The target is an archaeal protein containing a ribbon-helix-helix CopG domain. Its site lies in the C-terminal half of the chain, where helices and a connecting loop present hydrophobic side chains among charged and polar ones.

Target sequence: MGATITTRVPDDIKKKIENISRIEHLDKSTVVRRLLSKAVKEWLIKNALEQYRDGKITIGKAANMVGIPLREMIAIAAKKGIPFQYSLDDLQEDFRAAQKEIKPSFHNHLSCKH

Starting binder sequence: SEEERQERIEMLKMEIMQAQLIKEKEKEIHDDVIDGALAHGEASGMTAEQVAQKEKQFREVYEKQQKENKELIAKLEKQLAEAQQ

Modelled complex:
Amino acid sequence: MGATITTRVPDDIKKKIENISRIEHLDKSTVVRRLLSKAVKEWLIKNALEQYRDGKITIGKAANMVGIPLREMIAIAAKKGIPFQYSLDDLQEDFRAAQKEIKPSFHNHLSCKH
Amino acid sequence: SEEERQERIEMLKMEIMQAQLIKEKEKEIHDDVIDGALAHGEASGMTAEQVAQKEKQFREVYEKQQKENKELIAKLEKQLAEAQQ
């Protein structure tokens, strides 16, 4: 199920799309869909990595926002010179958070002598 | 009393289940982090020695945590067996 987006493009862009269509042996709609999909994905990656670089989200959240595997997002970030910001302290904190998420559901059945 | 004994048995079973879930969740976290460190090392041109050192550091933290989880589970299983006698 698709949607329609309508816009005007400069004449030179139209001609370039027609040339790509001819070179690739694809209809113009397919060329436009492929180019837009690529541009949107590139924008999403840029946006997610800016938030990651600013410390607003984790690299895992960035990968999820774009819809790509964590390994791929980390590789892209490294190629852009963005440091891998996951420390040993972060690992220990994530372990502690998992423990808390699971253990509080146990709380209502407790005696003092576990 | 028998009611107190059965409540303790149910509590111990729940604690064991929770400890097993924690153990599995921590493995998932660790495996994701190792995959990320490998991908970063490859993309940034790190030497094999630099990548191995990062992996070792994360693995040591994980193995210590897993040892503590296994010891807790063993302790709880012993307590459950004693409560069921």
């Amino acid at each position: 199920m698709g949607a329609t987006i309508t816009t005007r493009v400069p004449d030179d862009i139209k001609k370039k799309i027609e040339n790509i269509s001819r070179i690739e042996h694809l209809d113009k709609s397919t060329v436009v869909r492929r180019l837009l999909s690529k541009a949107v994905k590139e924008w999403l990656i840029k946006n997610a990595l800016e938030q990651y670089r600013d410390g607003k989200i984790t690299i895992g959240k960035a990968a999820n926002m774009v819809g790509i595997p964590l390994r791929e997002m980390i590789a892209i970030a490294a190629k852009k010179g963005i440091p891998f910001q996951y420390s040993l302290d972060d690992l220990q904190e994530d372990f502690r958070a998992a423990q808390k998420e699971i253990k509080p559901s146990f709380h209502n059945h407790l005696s003092c002598k576990h | 009393s028998e009611e107190e004994r059965q409540e303790r048995i149910e509590m111990l079973k729940m604690e064991i289940m929770q400890a097993q879930l924690i153990k599995e969740k921590e493995k998932e976290i660790h495996d994701d982090v190792i995959d990320g460190a490998l991908a970063h090392g490859e993309a940034s041109g790190m030497t094999a020695e630099q990548v191995a050192q990062k992996e070792k550091q994360f693995r040591e933290v994980y193995e210590k945590q897993q040892k503590e989880n296994k010891e807790l589970i063993a302790k709880l299983e012993k307590q459950l067996a004693e409560a069921q006698q």

The binder was an 85-residue miniprotein. Its first helix ran along the site, past target Ile102, Phe95, Tyr86 and Phe84, while its second met target Tyr86, Leu88, Leu91 and Phe95. All structures and outcomes here were computed rather than measured, and may be mistaken.

## Variant 1: Gln18Phe

Gln18Phe, in the first helix, ranked level with the start, which remained the working design. Glutamine had rested against target Ile102, and phenylalanine also reached Lys103 and Phe106. Covering more of this end of the site brought no predicted benefit.

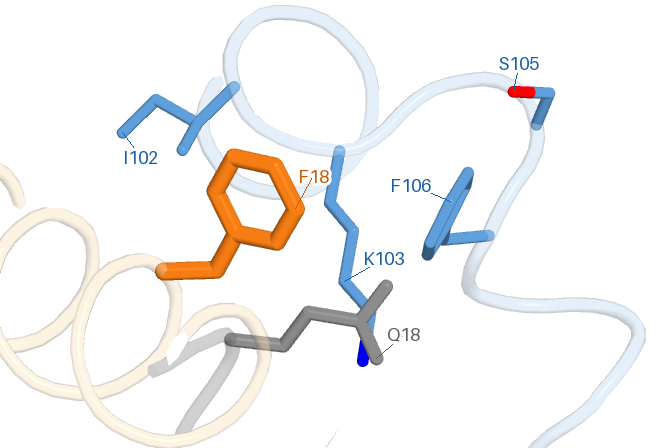
Gln18Phe, with the old side chain in gray, the new one in orange, and target Ile102, Lys103, Ser105 and Phe106 in blue. Each close-up shows one of several predicted models, with close polar atoms joined by dashes; the discussion ignores those that don't recur across predictions.

## Variant 2: Met11Glu

Met11Glu, earlier in the same helix, left the prediction essentially unchanged and was not kept. Methionine had lain against target His109, whereas glutamate only grazed Lys113. The peripheral histidine contact therefore appeared dispensable.

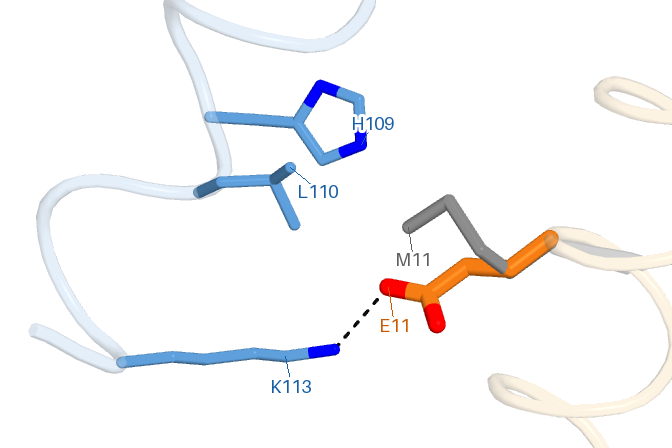
Met11Glu near target His109, Leu110 and Lys113, with the old binder overlaid on the new pose.

## Variant 3: Gln18Met

Gln18Met came out even with the working design and was set aside. Like phenylalanine, methionine added target Lys103 and Phe106 to the Ile102 contact, and binder Met17 and Leu21 now met Phe106 too. Neither an aromatic nor a flexible hydrophobic replacement outranked glutamine here.

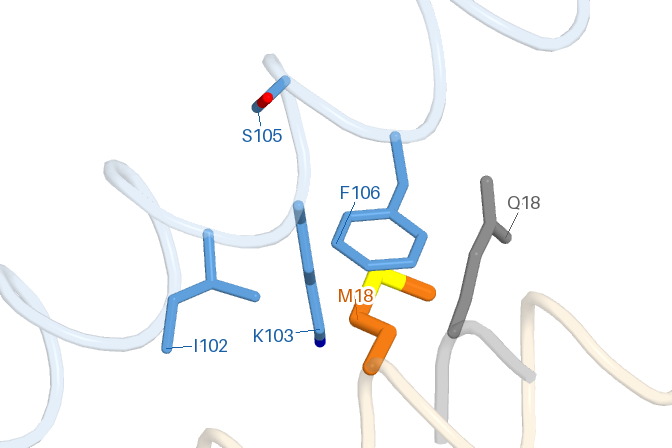
Gln18Met beside target Ile102, Lys103, Ser105 and Phe106.

## Variant 4: Tyr62Leu

Tyr62Leu, in the second helix, was predicted to destabilize the complex, so tyrosine stayed. Its ring had contacted target Phe95, and the smaller leucine may have been a poor substitute in that aromatic pairing. The variant could not be placed reliably on the target, leaving this explanation tentative.

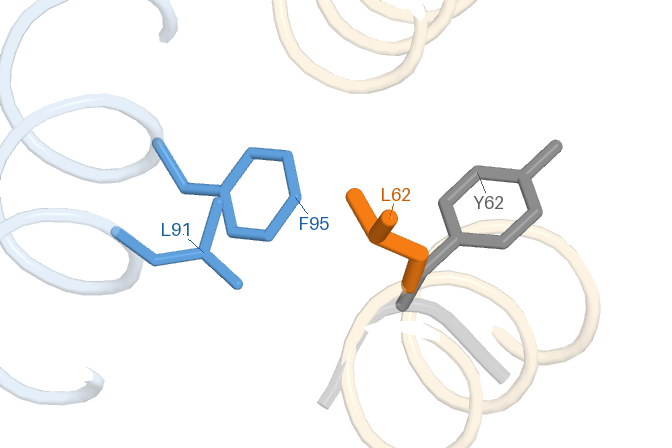
Tyr62Leu with target Leu91 and Phe95.

## Variant 5: Gln57Met

Gln57Met made no appreciable difference to the ranking and was not adopted. Both side chains reached from the second helix to target Leu88, so making that contact more hydrophobic apparently offered little.

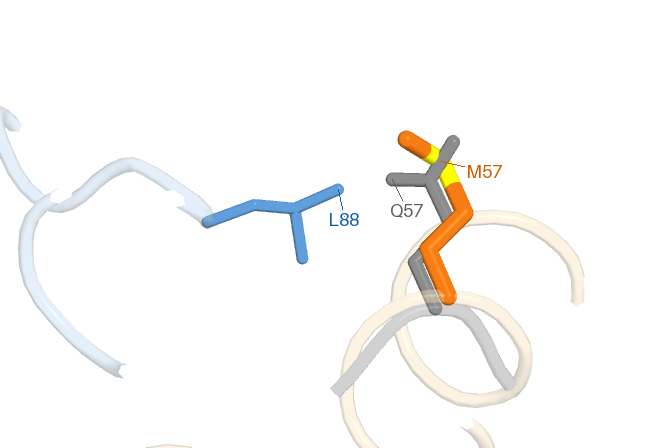
Gln57Met next to target Leu88.

## Variant 6: Ala39Trp

With Ala39Trp in the first helix, the binder ranked about the same, and alanine was retained. Alanine had touched target Arg71, but the much larger tryptophan found no consistent partner. Elsewhere, binder Asp32 met Arg71 and binder Lys54 formed a hydrogen bond to the target's Tyr86 backbone, without a net gain.

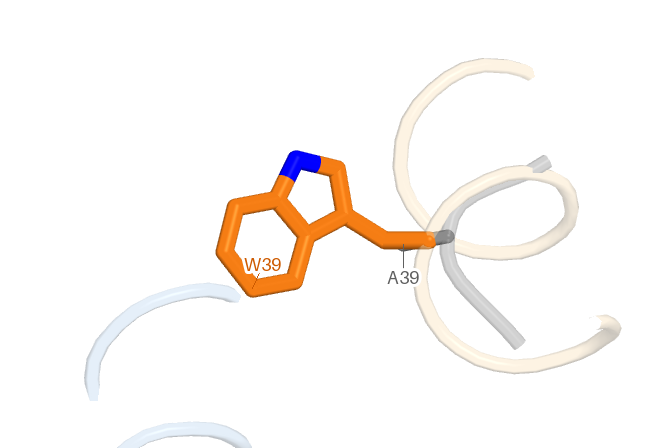
Ala39Trp, with the old binder overlaid on the new pose and no target residue near enough to draw.

## Variant 7: Val61Tyr

Val61Tyr came out ahead in the prediction and was carried into the working design. From the second helix, valine had reached only target Leu91, while tyrosine spanned Leu88, Leu91, Gln92 and Phe95. Its broad ring probably covered this largely hydrophobic helical surface more fully.

The binder also shifted. Its Ser44 settled against target Phe84 and hydrogen-bonded to that residue's backbone, and its Asp32 met target Arg71. Binder His40 and Gln57 drew back from Phe84 and Leu88, respectively. Some of the advantage may have come from this rearrangement.

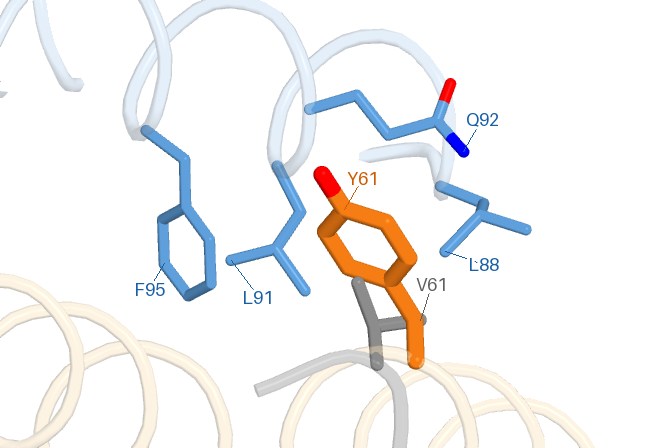
Val61Tyr among target Leu88, Leu91, Gln92 and Phe95.

## Variant 8: Asp32Lys

Asp32Lys ranked worse than the new working design and was dropped. This first-helix aspartate had sat against target Leu70 and Arg71, whereas lysine made no lasting contact, plausibly because the arginine repelled its positive charge. The binder moved, bringing its His40 to target Tyr52 and losing the hydrogen bonds from its Ser44 and Lys54 to the target loop's backbone.

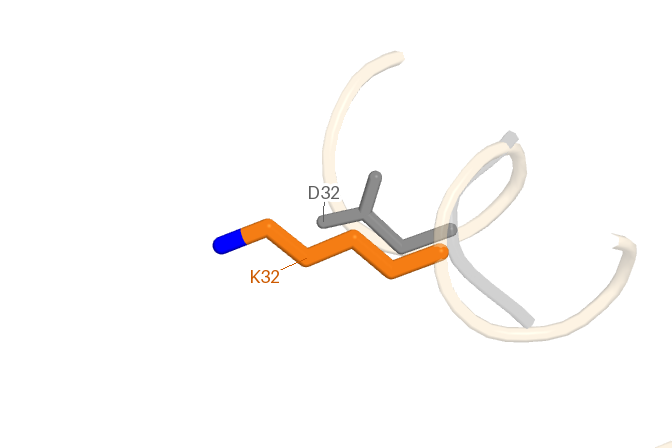
Asp32Lys, with the old binder superimposed on the new pose and no target residue within drawing range.

## Variant 9: Gln65Tyr

Gln65Tyr came out far behind in the prediction and was discarded. Both residues contacted target Phe95 from the second helix. With tyrosine, binder His40 regained target Phe84, but binder Ser44 and Lys54 lost their hydrogen bonds to the loop. Another bulky ring near Phe95 may have disturbed the fit, although the local contacts did not explain so large a loss.

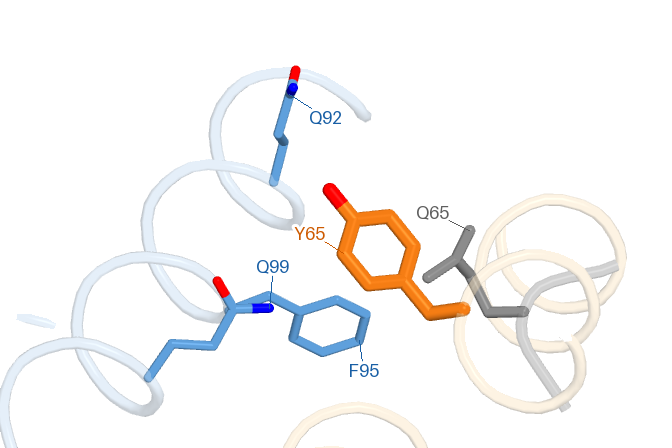
Gln65Tyr beside target Gln92, Phe95 and Gln99.

## Variant 10: Gln57Ser

The ranking held steady with Gln57Ser, which was not kept. Glutamine by now only brushed target Leu88, as did serine. Together with the methionine variant, this suggested that position 57 contributed little.

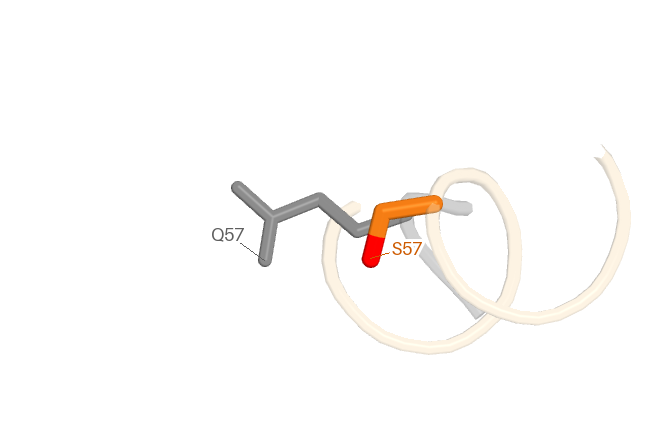
Gln57Ser, with no target residue close enough to show.

## Variant 11: Tyr61Phe

Tyr61Phe ranked on a par with the working design, which kept its tyrosine. Phenylalanine preserved the contacts with target Leu88, Leu91, Gln92 and Phe95. The advantage over valine thus seemed to come from the ring, with no need for the hydroxyl.

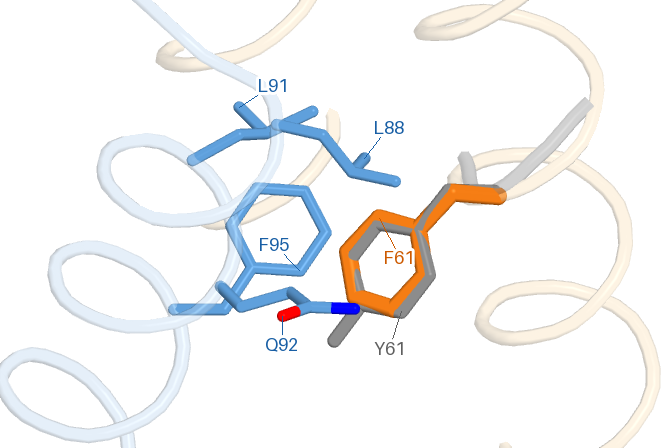
Tyr61Phe among target Leu88, Leu91, Gln92 and Phe95.

## Variant 12: Leu21Ser

Leu21Ser was neutral in the prediction and was not carried forward. The small polar serine still touched target Ile102, as leucine had, suggesting that this first-helix position did not need hydrophobic bulk.

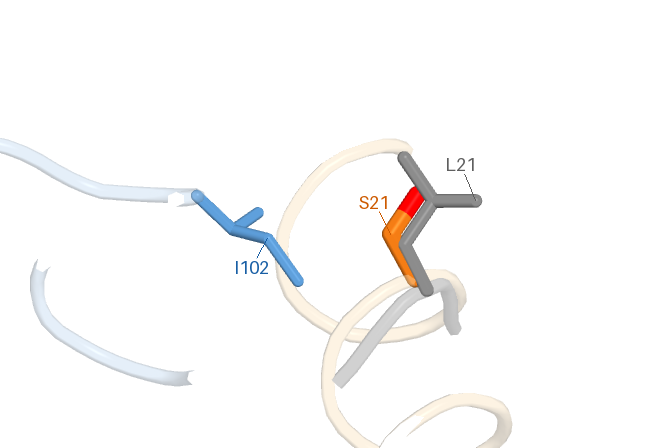
Leu21Ser next to target Ile102.

## Variant 13: Val33Leu

Val33Leu was predicted to destabilize the complex, and valine remained. Both residues leaned against target Tyr86 from the first helix. Binder Ile29 lost target Asp94, while binder Asp35 gained a salt bridge to target Arg71 and binder His40 a hydrogen bond to the target's Ile82 backbone. The longer leucine may have fitted less well, but the contacts gave no clear cause.

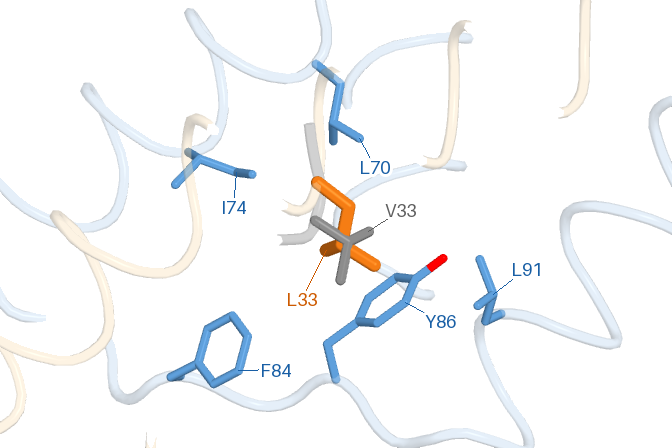
Val33Leu with target Leu70, Ile74, Phe84, Tyr86 and Leu91.

## Variant 14: Glu26Asp

Glu26Asp fell behind in the prediction and was set aside. This first-helix glutamate had lain against target Phe95 and hydrogen-bonded to Gln99. Aspartate kept the charge and the Phe95 contact but lost the bond, probably because it is one carbon shorter.

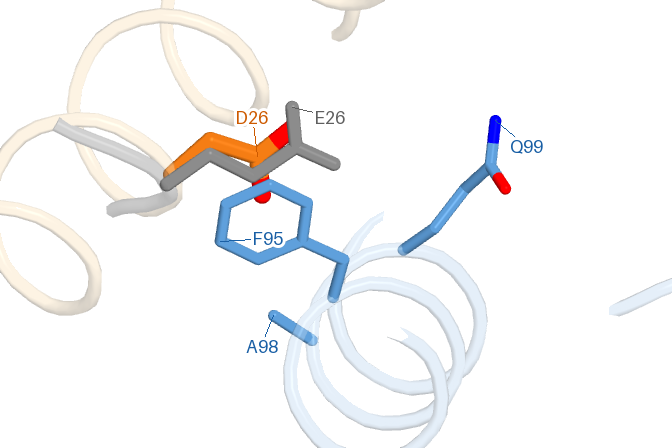
Glu26Asp near target Phe95, Ala98 and Gln99.

## Variant 15: Ala37Leu

Ala37Leu was predicted to stabilize the complex and joined the working design. Alanine already touched target Phe84 from the first helix, and leucine gained no new partner. Its larger hydrophobic side chain presumably buried more of the same ring.

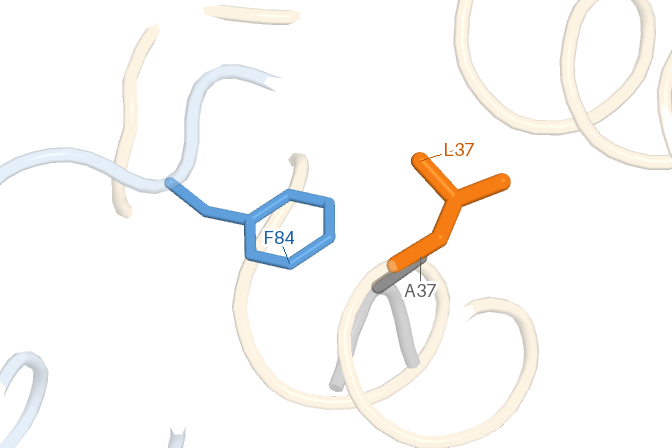
Ala37Leu beside target Phe84.

## Variant 16: Phe58Met

Phe58Met ranked level with the updated working design and was not adopted. From the second helix, phenylalanine had contacted target Tyr86, Ser87, Leu88 and Leu91. Methionine kept all but Leu88, so a flexible hydrophobic side chain seemed sufficient.

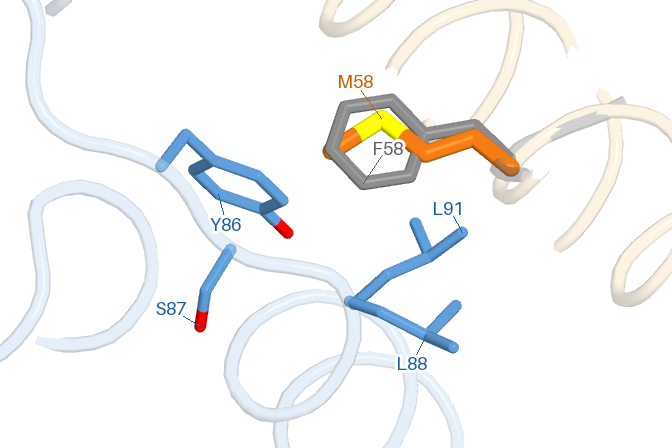
Phe58Met with target Tyr86, Ser87, Leu88 and Leu91.

## The resulting design and what the predictions favored

The best design overall carried Ala37Leu + Val61Tyr. It ranked far better than the start, and its interface was predicted with confidence.

Final binder sequence: SEEERQERIEMLKMEIMQAQLIKEKEKEIHDDVIDGLLAHGEASGMTAEQVAQKEKQFREYYEKQQKENKELIAKLEKQLAEAQQ

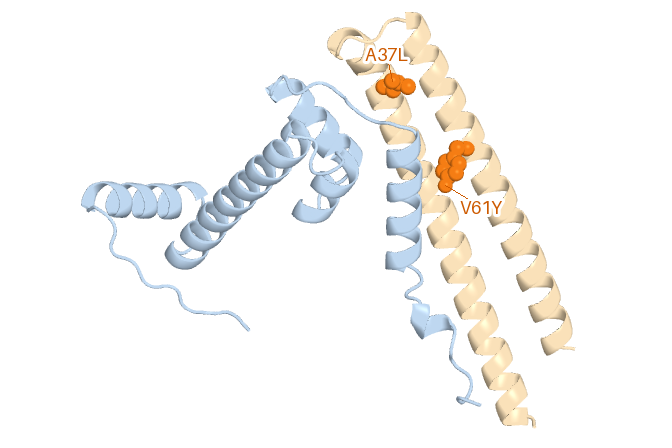
The whole final complex, with the target in pale blue, the binder in pale orange, and the Ala37Leu + Val61Tyr side chains as orange spheres.

The predictions favored hydrophobic coverage of the target from Phe84 to Phe95. That meant an aromatic ring, tyrosine or phenylalanine, at binder position 61, leucine at 37 against target Phe84, and probably tyrosine at 62 against target Phe95. Binder position 58 accepted phenylalanine or methionine.

Among polar residues, they favored binder Glu26, long enough to reach target Gln99, and binder Asp32, which formed a salt bridge with target Arg71 in the final model. The hydrogen bonds from binder Ser44 and Lys54 to the target loop also looked worth preserving, though neither was tested directly.

Binder positions 11, 18, 21, 39 and 57 were indifferent to the replacements tried. The predictions argued against a positive charge at 32, a shorter acid at 26, leucine at 33 or 62 and, most strongly, a bulky tyrosine at 65.